The surface of Immunity protein 53 from Actinomycetes that this minibinder covered was a set of beta strands, together with neighbouring loops and part of a helix. It offered a mixture of charged, polar and hydrophobic side chains to a helical binder of 66 residues.

Target sequence: MTSNGAEATEQGWDAPWYRVRTERFQASFLPSADEPLDAVCNVDVEVRLTADESRWSATVFTLAEVERLMEKDSRTGESLSGRYFWCSDGLIVRDAGIDNITNVLTGLLDCGDFTQVLQRLDDD

Starting binder: MTEEELEYFLRKFERYGGNPAAFFRHMTDRYSVEFLYRFFYRLVAAGLVSEEVLEEFEEYYERHVQ

Folding the sequences together gives this model.
Amino acid sequence: MTSNGAEATEQGWDAPWYRVRTERFQASFLPSADEPLDAVCNVDVEVRLTADESRWSATVFTLAEVERLMEKDSRTGESLSGRYFWCSDGLIVRDAGIDNITNVLTGLLDCGDFTQVLQRLDDD
Amino acid sequence: MTEEELEYFLRKFERYGGNPAAFFRHMTDRYSVEFLYRFFYRLVAAGLVSEEVLEEFEEYYERHVQ
């Protein structure tokens, strides 16, 4: 039986980061200062895995936020006036919020897809 | 801006090294202009990017700011 996702053992602000720690990772988010954590829909995250201290990144979007950005591009001309969306470390989630994103990260570890989905941060 | 934050964004900038406009879009879609100027000024002052990168950002921002 798999759990209902990993439970955060600790979370809180370490400004400018909002950090979530579980037994298997620490996720460090850079949310907008004006955005409620439950509504976060476009956020940088760095994940440090406990097992080997490796660091990984994603830029997390909700599907609605991608649509909003593509509409914006249609007005500015970027990305062929919004005909495509691309982000090299992009990860689309269905629902907003830091808690949801944390559950997705946990699930990616549980199913073994984490290292294919997130991009490793190499210092060299 | 903290050193950890600066390091994170520098690594992200380097991943967009062949396409700086994609990085500028990433940053302007989610961070304030005040934050972005502090970030780029820090990078230039530290010698991590040239002043030309700051000029390119300024042109991007003027062109795409709503």

All structures and outcomes here were predicted by computation, and none was checked in the lab. Each design was made from the current lead, meaning the best sequence up to that point, and compared with it. Mutations were always in the binder.

The first design combined Glu5Leu, Tyr8Phe, Arg11Gln and Arg15Leu in helix 1, and the modelled interaction got much stronger. Glu5 had touched only the target's Pro16, whereas leucine also reached Trp17 and Leu30. Phe8 gave up the tyrosine's hydrogen bond to target Asp44, but still lay against Trp17, Leu30, Asp44 and Glu46 and added Val45 and Leu121. Arg11 had formed a salt bridge with target Glu46 while sitting near the like-charged Arg55; neutral glutamine instead rested on Leu121 and hydrogen-bonded to the backbone of Asp122. Leu15 traded hydrogen bonds to the target's Gln119 and Arg120 backbone for packing against Asp89 and Gln119.

Nearby, binder Lys12 gained hydrogen bonds to target Ser57 and the Ala58 backbone. Better coverage of the hydrophobic patch was a plausible reason for the gain, though no mutation could be credited alone. All four were carried forward.

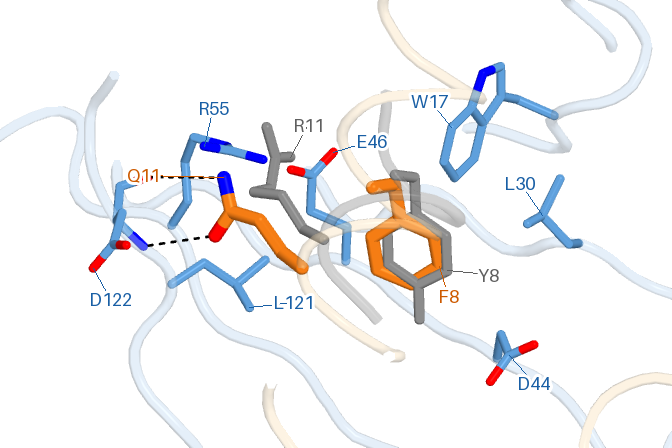
Tyr8Phe and Arg11Gln, with old side chains in gray, new ones in orange, and target residues including Trp17, Leu30, Asp44 and Leu121 in blue. Only one of the repeated predictions is pictured each time, with dashes for its possible hydrogen bonds; the text counts only contacts that most of the models share.

Glu7Arg, Met27Ala and Asp29Asn came next and were predicted to be advantageous. In helix 1, Glu7 had been close to the target's Asp124, and arginine turned that like-charge pairing into a salt bridge. It also hydrogen-bonded to the target's Asp123 backbone, although it came near Arg55. In helix 2, Asn29 replaced a salt bridge to target Lys72 with a hydrogen bond and leaned on Leu69, while position 27 had no consistent contact either way. Relief of repulsion may have contributed, and the design became the current lead with all three mutations.

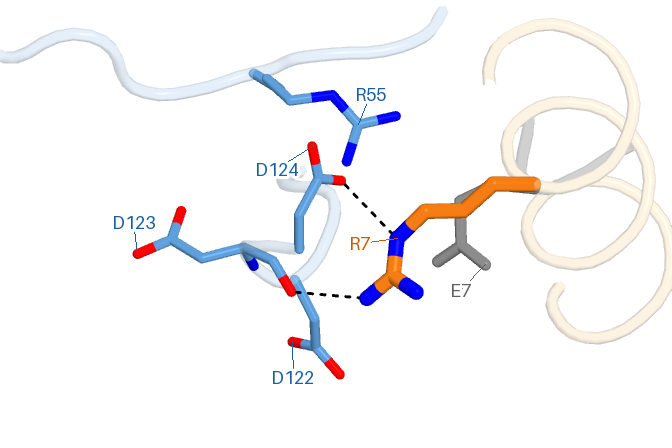
Glu7Arg beside target Arg55, Asp122, Asp123 and Asp124.

With Arg7Gln, Lys12Asn, Leu15Tyr and Arg30Lys, the modelled interaction got much weaker. Binder Lys12 had made salt bridges to target Asp44 and Asp89, plus hydrogen bonds to Ser57, Thr59 and the Ala58 backbone. The shorter, uncharged asparagine hardly reached this site. Gln7 lost target Asp124, Tyr15 lay against Gln119, and Lys30 kept the salt bridge to target Asp44 but lost the hydrogen bond to Asn42. Losing the Lys12 network looked like the largest cost, though it was not isolated. The lead stayed as it was.

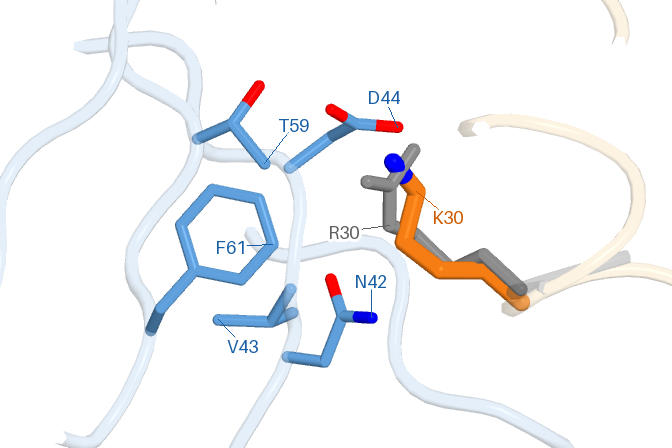
Arg30Lys with target Asn42, Val43, Asp44, Thr59 and Phe61.

Phe9Leu, a single mutation in helix 1, made the modelled interaction stronger. Phenylalanine had packed against target Leu30, while leucine only grazed Leu30 and Asp44, so the contacts did not explain the gain. Leucine does favor helices, and its smaller size may have let its neighbours settle. It was kept in the current lead.

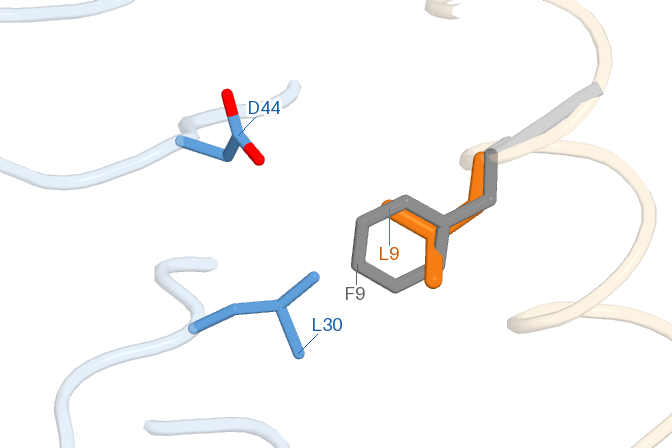
Phe9Leu near target Leu30 and Asp44.

Glu3Lys was predicted to be tolerated, with no real change. This position at the start of helix 1 made no lasting contact with the target in either form, which probably explained why reversing its charge mattered so little. It was not adopted.

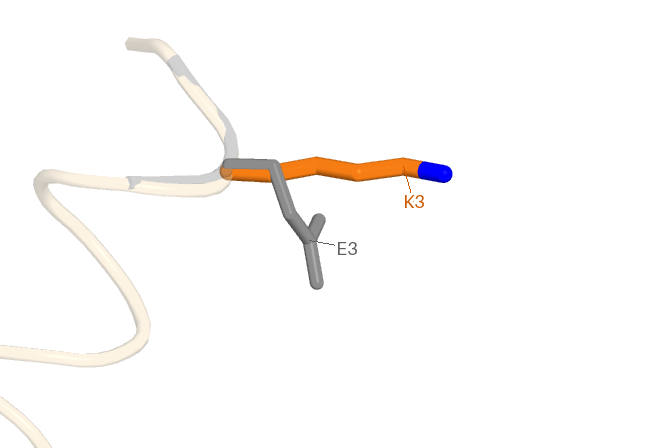
Glu3Lys, with no target residue close enough to be drawn.

Asn29Thr left the modelled interaction about where it was. Both side chains rested on target Leu69, and threonine hydrogen-bonded to the target's Asn42 where asparagine had used Lys72. The exchange of polar partners appeared to be an even one, and the lead kept Asn29.

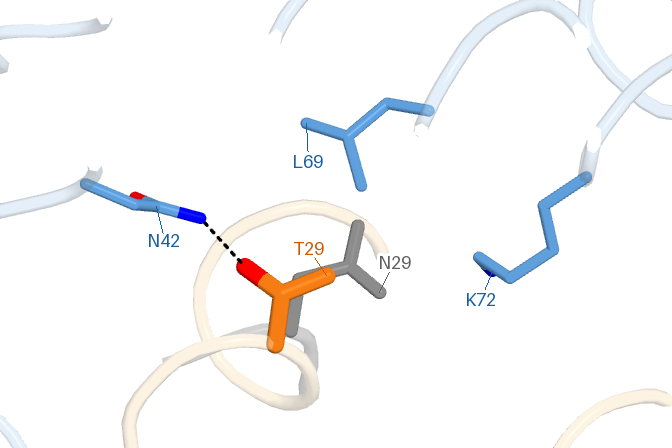
Asn29Thr among target Asn42, Leu69 and Lys72.

Another design grouped Thr28Ser, Glu34Asp, Ala46Glu and Ser50Pro, and was predicted to be tolerated without benefit. These binder positions lay in helix 2, helix 3 and a loop, and none engaged the target steadily before or after. Even proline was accommodated, perhaps because it fell in the loop. None was carried forward.

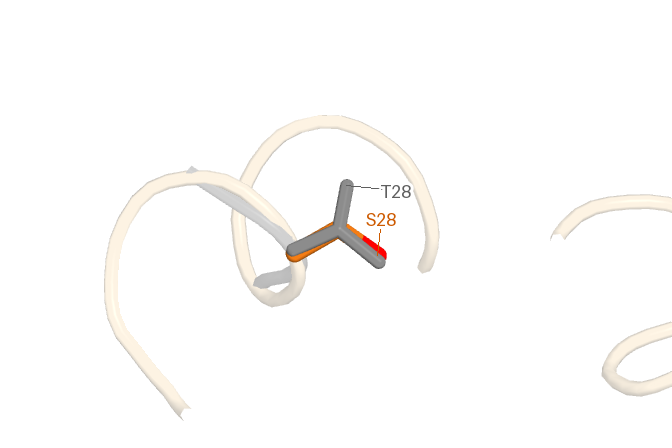
Thr28Ser, with no target residue near enough to show.

The combination of Leu9Lys, Leu15Ser, Tyr31Val and His64Phe was predicted to be severely damaging. Tyr31, in the loop after helix 2, had covered target Leu30 and hydrogen-bonded to Asp44, and valine did neither. Ser15 hydrogen-bonded to target Ser88 but lacked leucine's packing against Asp89 and Gln119. Lys9 gained a salt bridge to target Asp44, and Phe64 touched Thr76 as well as Glu78, yet these evidently did not compensate. Binder Leu5 also lost target Trp17, and binder Lys12 its bond to Ser57, suggesting a wider disturbance. The design was dropped.

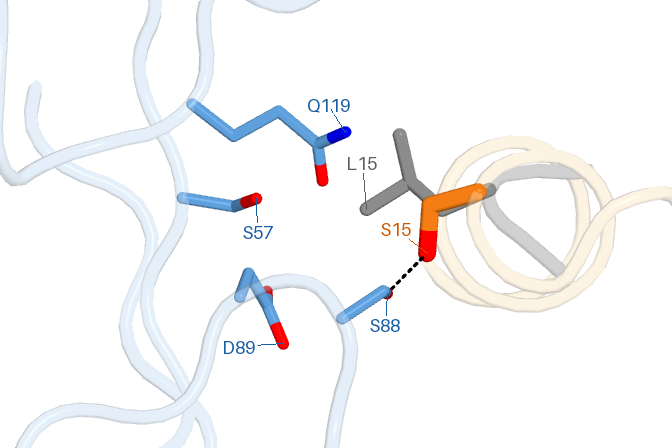
Leu15Ser with target Ser57, Ser88, Asp89 and Gln119.

Under Leu9Pro, the modelled interaction became far weaker. Leucine had only brushed target Leu30 and Asp44, so little direct contact was at stake, but the mutant could not be placed reliably on the target. Proline lacks the backbone amide hydrogen that a helix needs, and it probably distorted helix 1 between the binder's Phe8 and Lys12. Leu9 stayed.

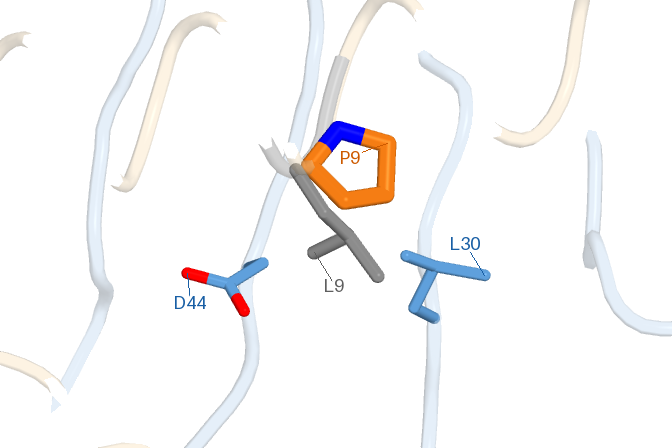
Leu9Pro beside target Leu30 and Asp44.

His26Asn, Tyr41Arg and Leu43Phe together were predicted to be highly damaging. From helix 2, His26 had nestled against target Phe85 and Cys87 and hydrogen-bonded to the Trp86 backbone, whereas asparagine made only glancing contacts. Binder Tyr60 also lost its packing against target Glu78. The histidine ring may have filled space that a small amide could not. However, the two helix 3 mutations, which had no steady target partners, could have unsettled the binder's own fold. None was kept.

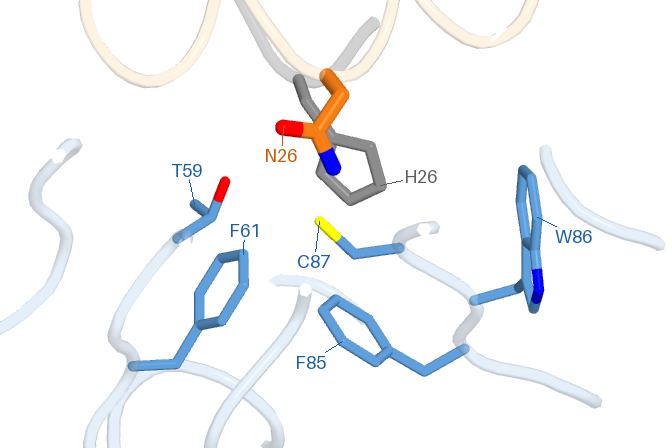
His26Asn with target Thr59, Phe61, Phe85, Trp86 and Cys87.

Arg25Tyr in helix 2 made no appreciable difference to the modelled interaction. Arginine had lain along target Glu78 and hydrogen-bonded to Ser79; tyrosine preserved the Glu78 contact and bonded to Asp73 instead. A large side chain with a hydrogen-bond donor seemed to serve in either case, and the lead retained arginine.

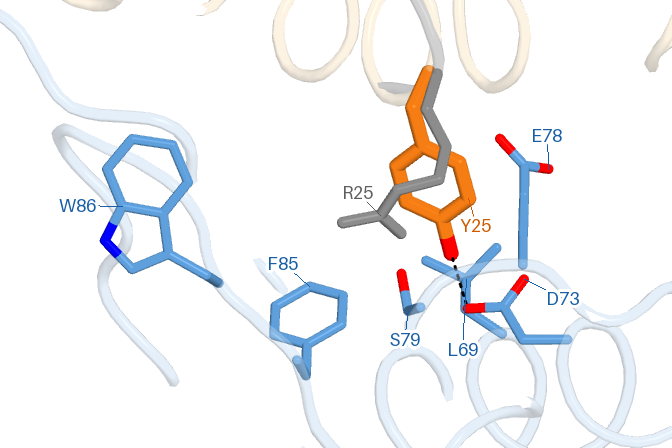
Arg25Tyr near target residues including Asp73, Glu78 and Ser79.

The charge reversal Arg38Glu was predicted to be tolerated, leaving the design level with the current lead. Neither residue at this helix 3 position held a contact with the target, so there was apparently little to gain or lose. It was not retained.

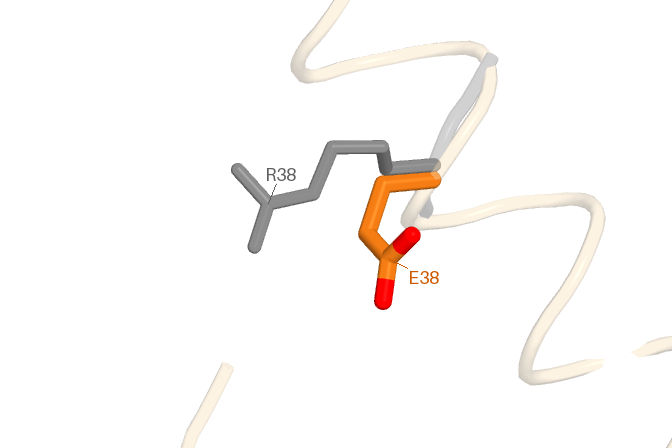
Arg38Glu, with no target residue within drawing distance.

When Lys12Asn, Leu15Asn, Arg30Tyr and Tyr60His were introduced, the modelled interaction weakened sharply. No dependable binding arrangement emerged, so only the old contacts could be read. Binder Lys12 and Arg30 had both formed salt bridges with target Asp44, Leu15 had covered target Asp89 and Gln119, and Tyr60 in helix 4 had hydrogen-bonded to target Glu78. Removing both positive charges around Asp44 was a likely cause, and the lead was unchanged.

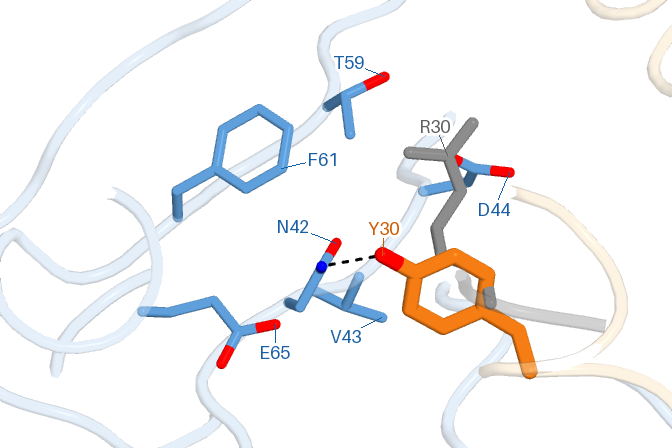
Arg30Tyr with target residues including Asn42, Val43 and Asp44.

A design carrying Leu15Lys, His26Asp, Phe35Glu and Val44Ala was predicted to be damaging. Lys15 hydrogen-bonded to target Gln119 but lost leucine's contacts with Ser88 and Asp89. Asp26 only skimmed the target's Phe61 and Cys87, giving up the histidine's hold on Phe85 and Trp86, and binder Lys12 lost its bond to target Ser57. The helix 3 mutations made no stable target contact, but removed hydrophobic bulk that may have supported the fold. The causes could not be separated, and the set was discarded.

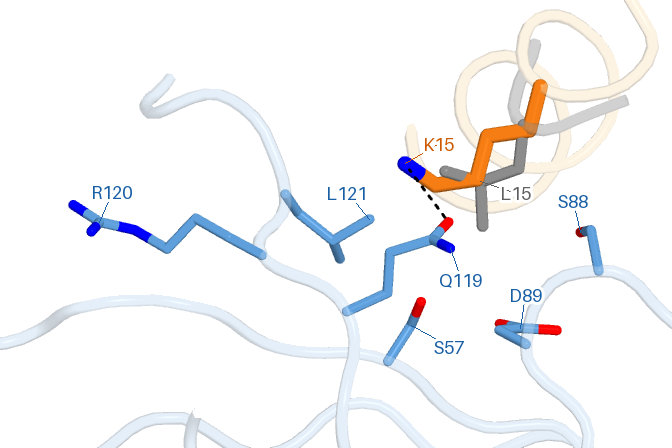
Leu15Lys beside target residues including Ser88, Asp89 and Gln119.

Glu4Trp weakened the modelled interaction. Near the start of helix 1, glutamate had packed against target Trp17 and formed a salt bridge with Arg19, despite lying close to the target's Glu46. Tryptophan lost those contacts and scarcely reached target Arg48. The charge pair was apparently worth more here than added aromatic surface, so Glu4 remained.

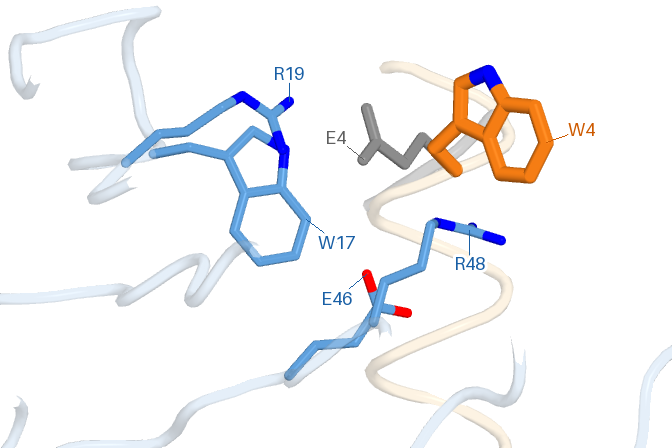
Glu4Trp with target Trp17, Arg19, Glu46 and Arg48.

With Asn29Ser, the modelled interaction was essentially unchanged. Serine gave up the target's Leu69 and Lys72 and, like threonine, hydrogen-bonded to Asn42, while binder Arg7 picked up packing against target Asp124. Position 29 seemed to accept several small, neutral polar residues. Asparagine stayed in the lead.

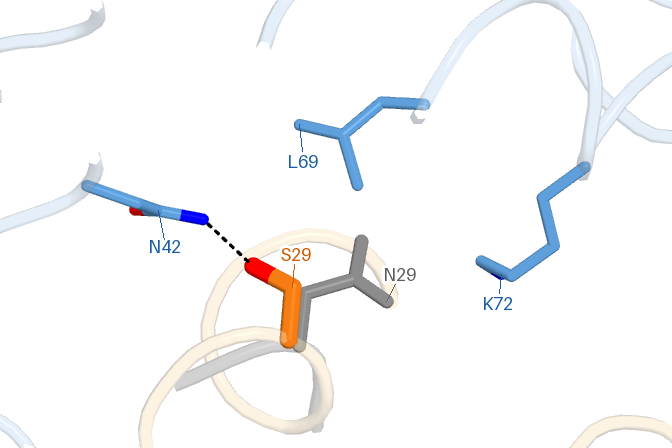
Asn29Ser near target Asn42, Leu69 and Lys72.

Phe8Lys, Gln11Phe, Arg25Lys and Arg30Thr were predicted to be damaging as a group. Lys8 made salt bridges to target Asp44 and Glu46, but lost the ring's packing against Leu30 and Leu121, and binder Leu5 came away from target Pro16 and Trp17. Phe11 still touched target Leu121, without glutamine's hydrogen bonds to Arg55 and the Asp122 backbone. Lys25 added a salt bridge to target Asp73, while Thr30 lost the one to Asp44. The new charge pairs apparently could not repay the lost packing and polar contacts, and the design was set aside.

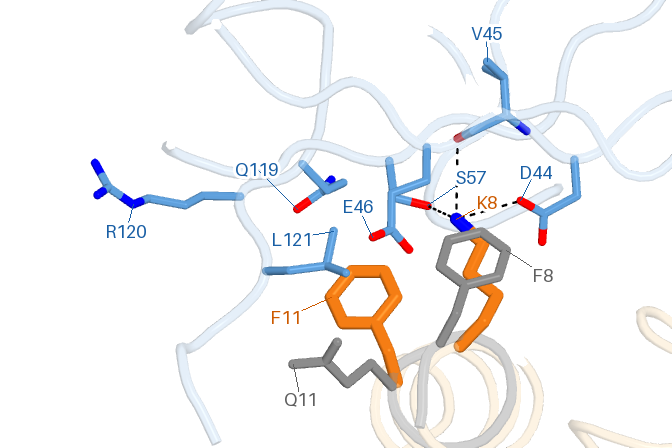
Phe8Lys and Gln11Phe with target residues including Asp44, Glu46, Ser57 and Leu121.

After Glu4Phe, Arg25Glu and His64Glu, the modelled interaction was weaker. Phe4 lost the salt bridge to target Arg19 and made only marginal contact with Trp17. Glu25 and Glu64 both still touched target Glu78, but now brought negative charge to it, and Glu25 was also near the target's Asp73. Repulsion there and the missing salt bridge could each have contributed. The current lead stood.

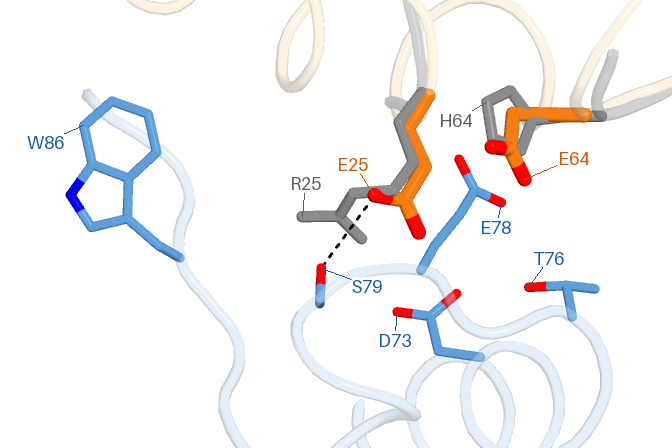
Arg25Glu and His64Glu near target residues including Asp73, Glu78 and Ser79.

Lys12Tyr, Tyr16Val, His26Leu and Arg30Tyr were predicted to be very damaging, and the binder's position on the target became uncertain. In the lead, Lys12 and Arg30 had paired with target Asp44, Tyr16 had rested on target Ser88, and His26 had bonded to the target's Trp86 backbone. As in the earlier design that replaced both Lys12 and Arg30, lost charge pairing was a reasonable explanation, although other mutations again came along. None was adopted.

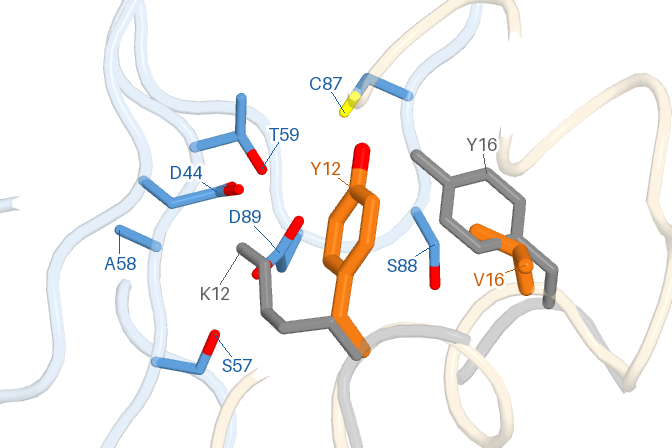
Lys12Tyr and Tyr16Val laid onto the earlier design's pose, with target residues including Asp44, Ser57, Ser88 and Asp89.

The best design overall was the one that added Phe9Leu to Glu5Leu, Tyr8Phe, Arg11Gln, Arg15Leu, Glu7Arg, Met27Ala and Asp29Asn. Its modelled interaction was much stronger than that of the starting binder, and its interface was predicted with confidence.

Final binder: MTEELLRFLLQKFELYGGNPAAFFRHATNRYSVEFLYRFFYRLVAAGLVSEEVLEEFEEYYERHVQ

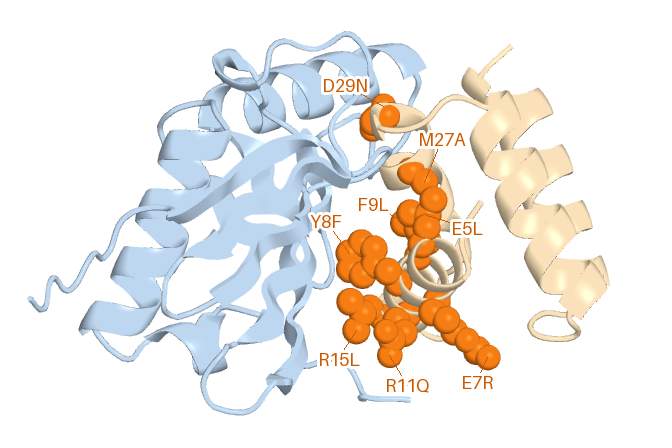
The final complex, with the target in pale blue, the binder in pale orange and side chains that differ from the start as orange spheres.

Taken together, the predictions favored hydrophobic cover for the target's Pro16, Trp17, Leu30 and Leu121, supplied by binder Leu5 and Phe8, alongside positive charge for its acidic strand surface. Binder Lys12 bridged target Asp44 and Asp89, and binder Arg30 and Tyr31 also converged on Asp44. Around this core, the favored binder had glutamate at position 4 for target Arg19, glutamine at 11, leucine at 9 and 15, and histidine at 26 against the target loop from Phe85 to Cys87. Among these, only positions 4 and 9 were changed alone, so the other preferences were inferred from grouped mutations and their contacts.

The predictions left more freedom at binder position 25, which took arginine or tyrosine, and at 29, which took asparagine, threonine or serine. They disfavored proline within helix 1 and aromatic residues at position 4. They also went against designs that removed the charge of Lys12 or Arg30, put lysine in place of Phe8, shrank His26 or Tyr31, or set acidic side chains against the target's Asp73 and Glu78.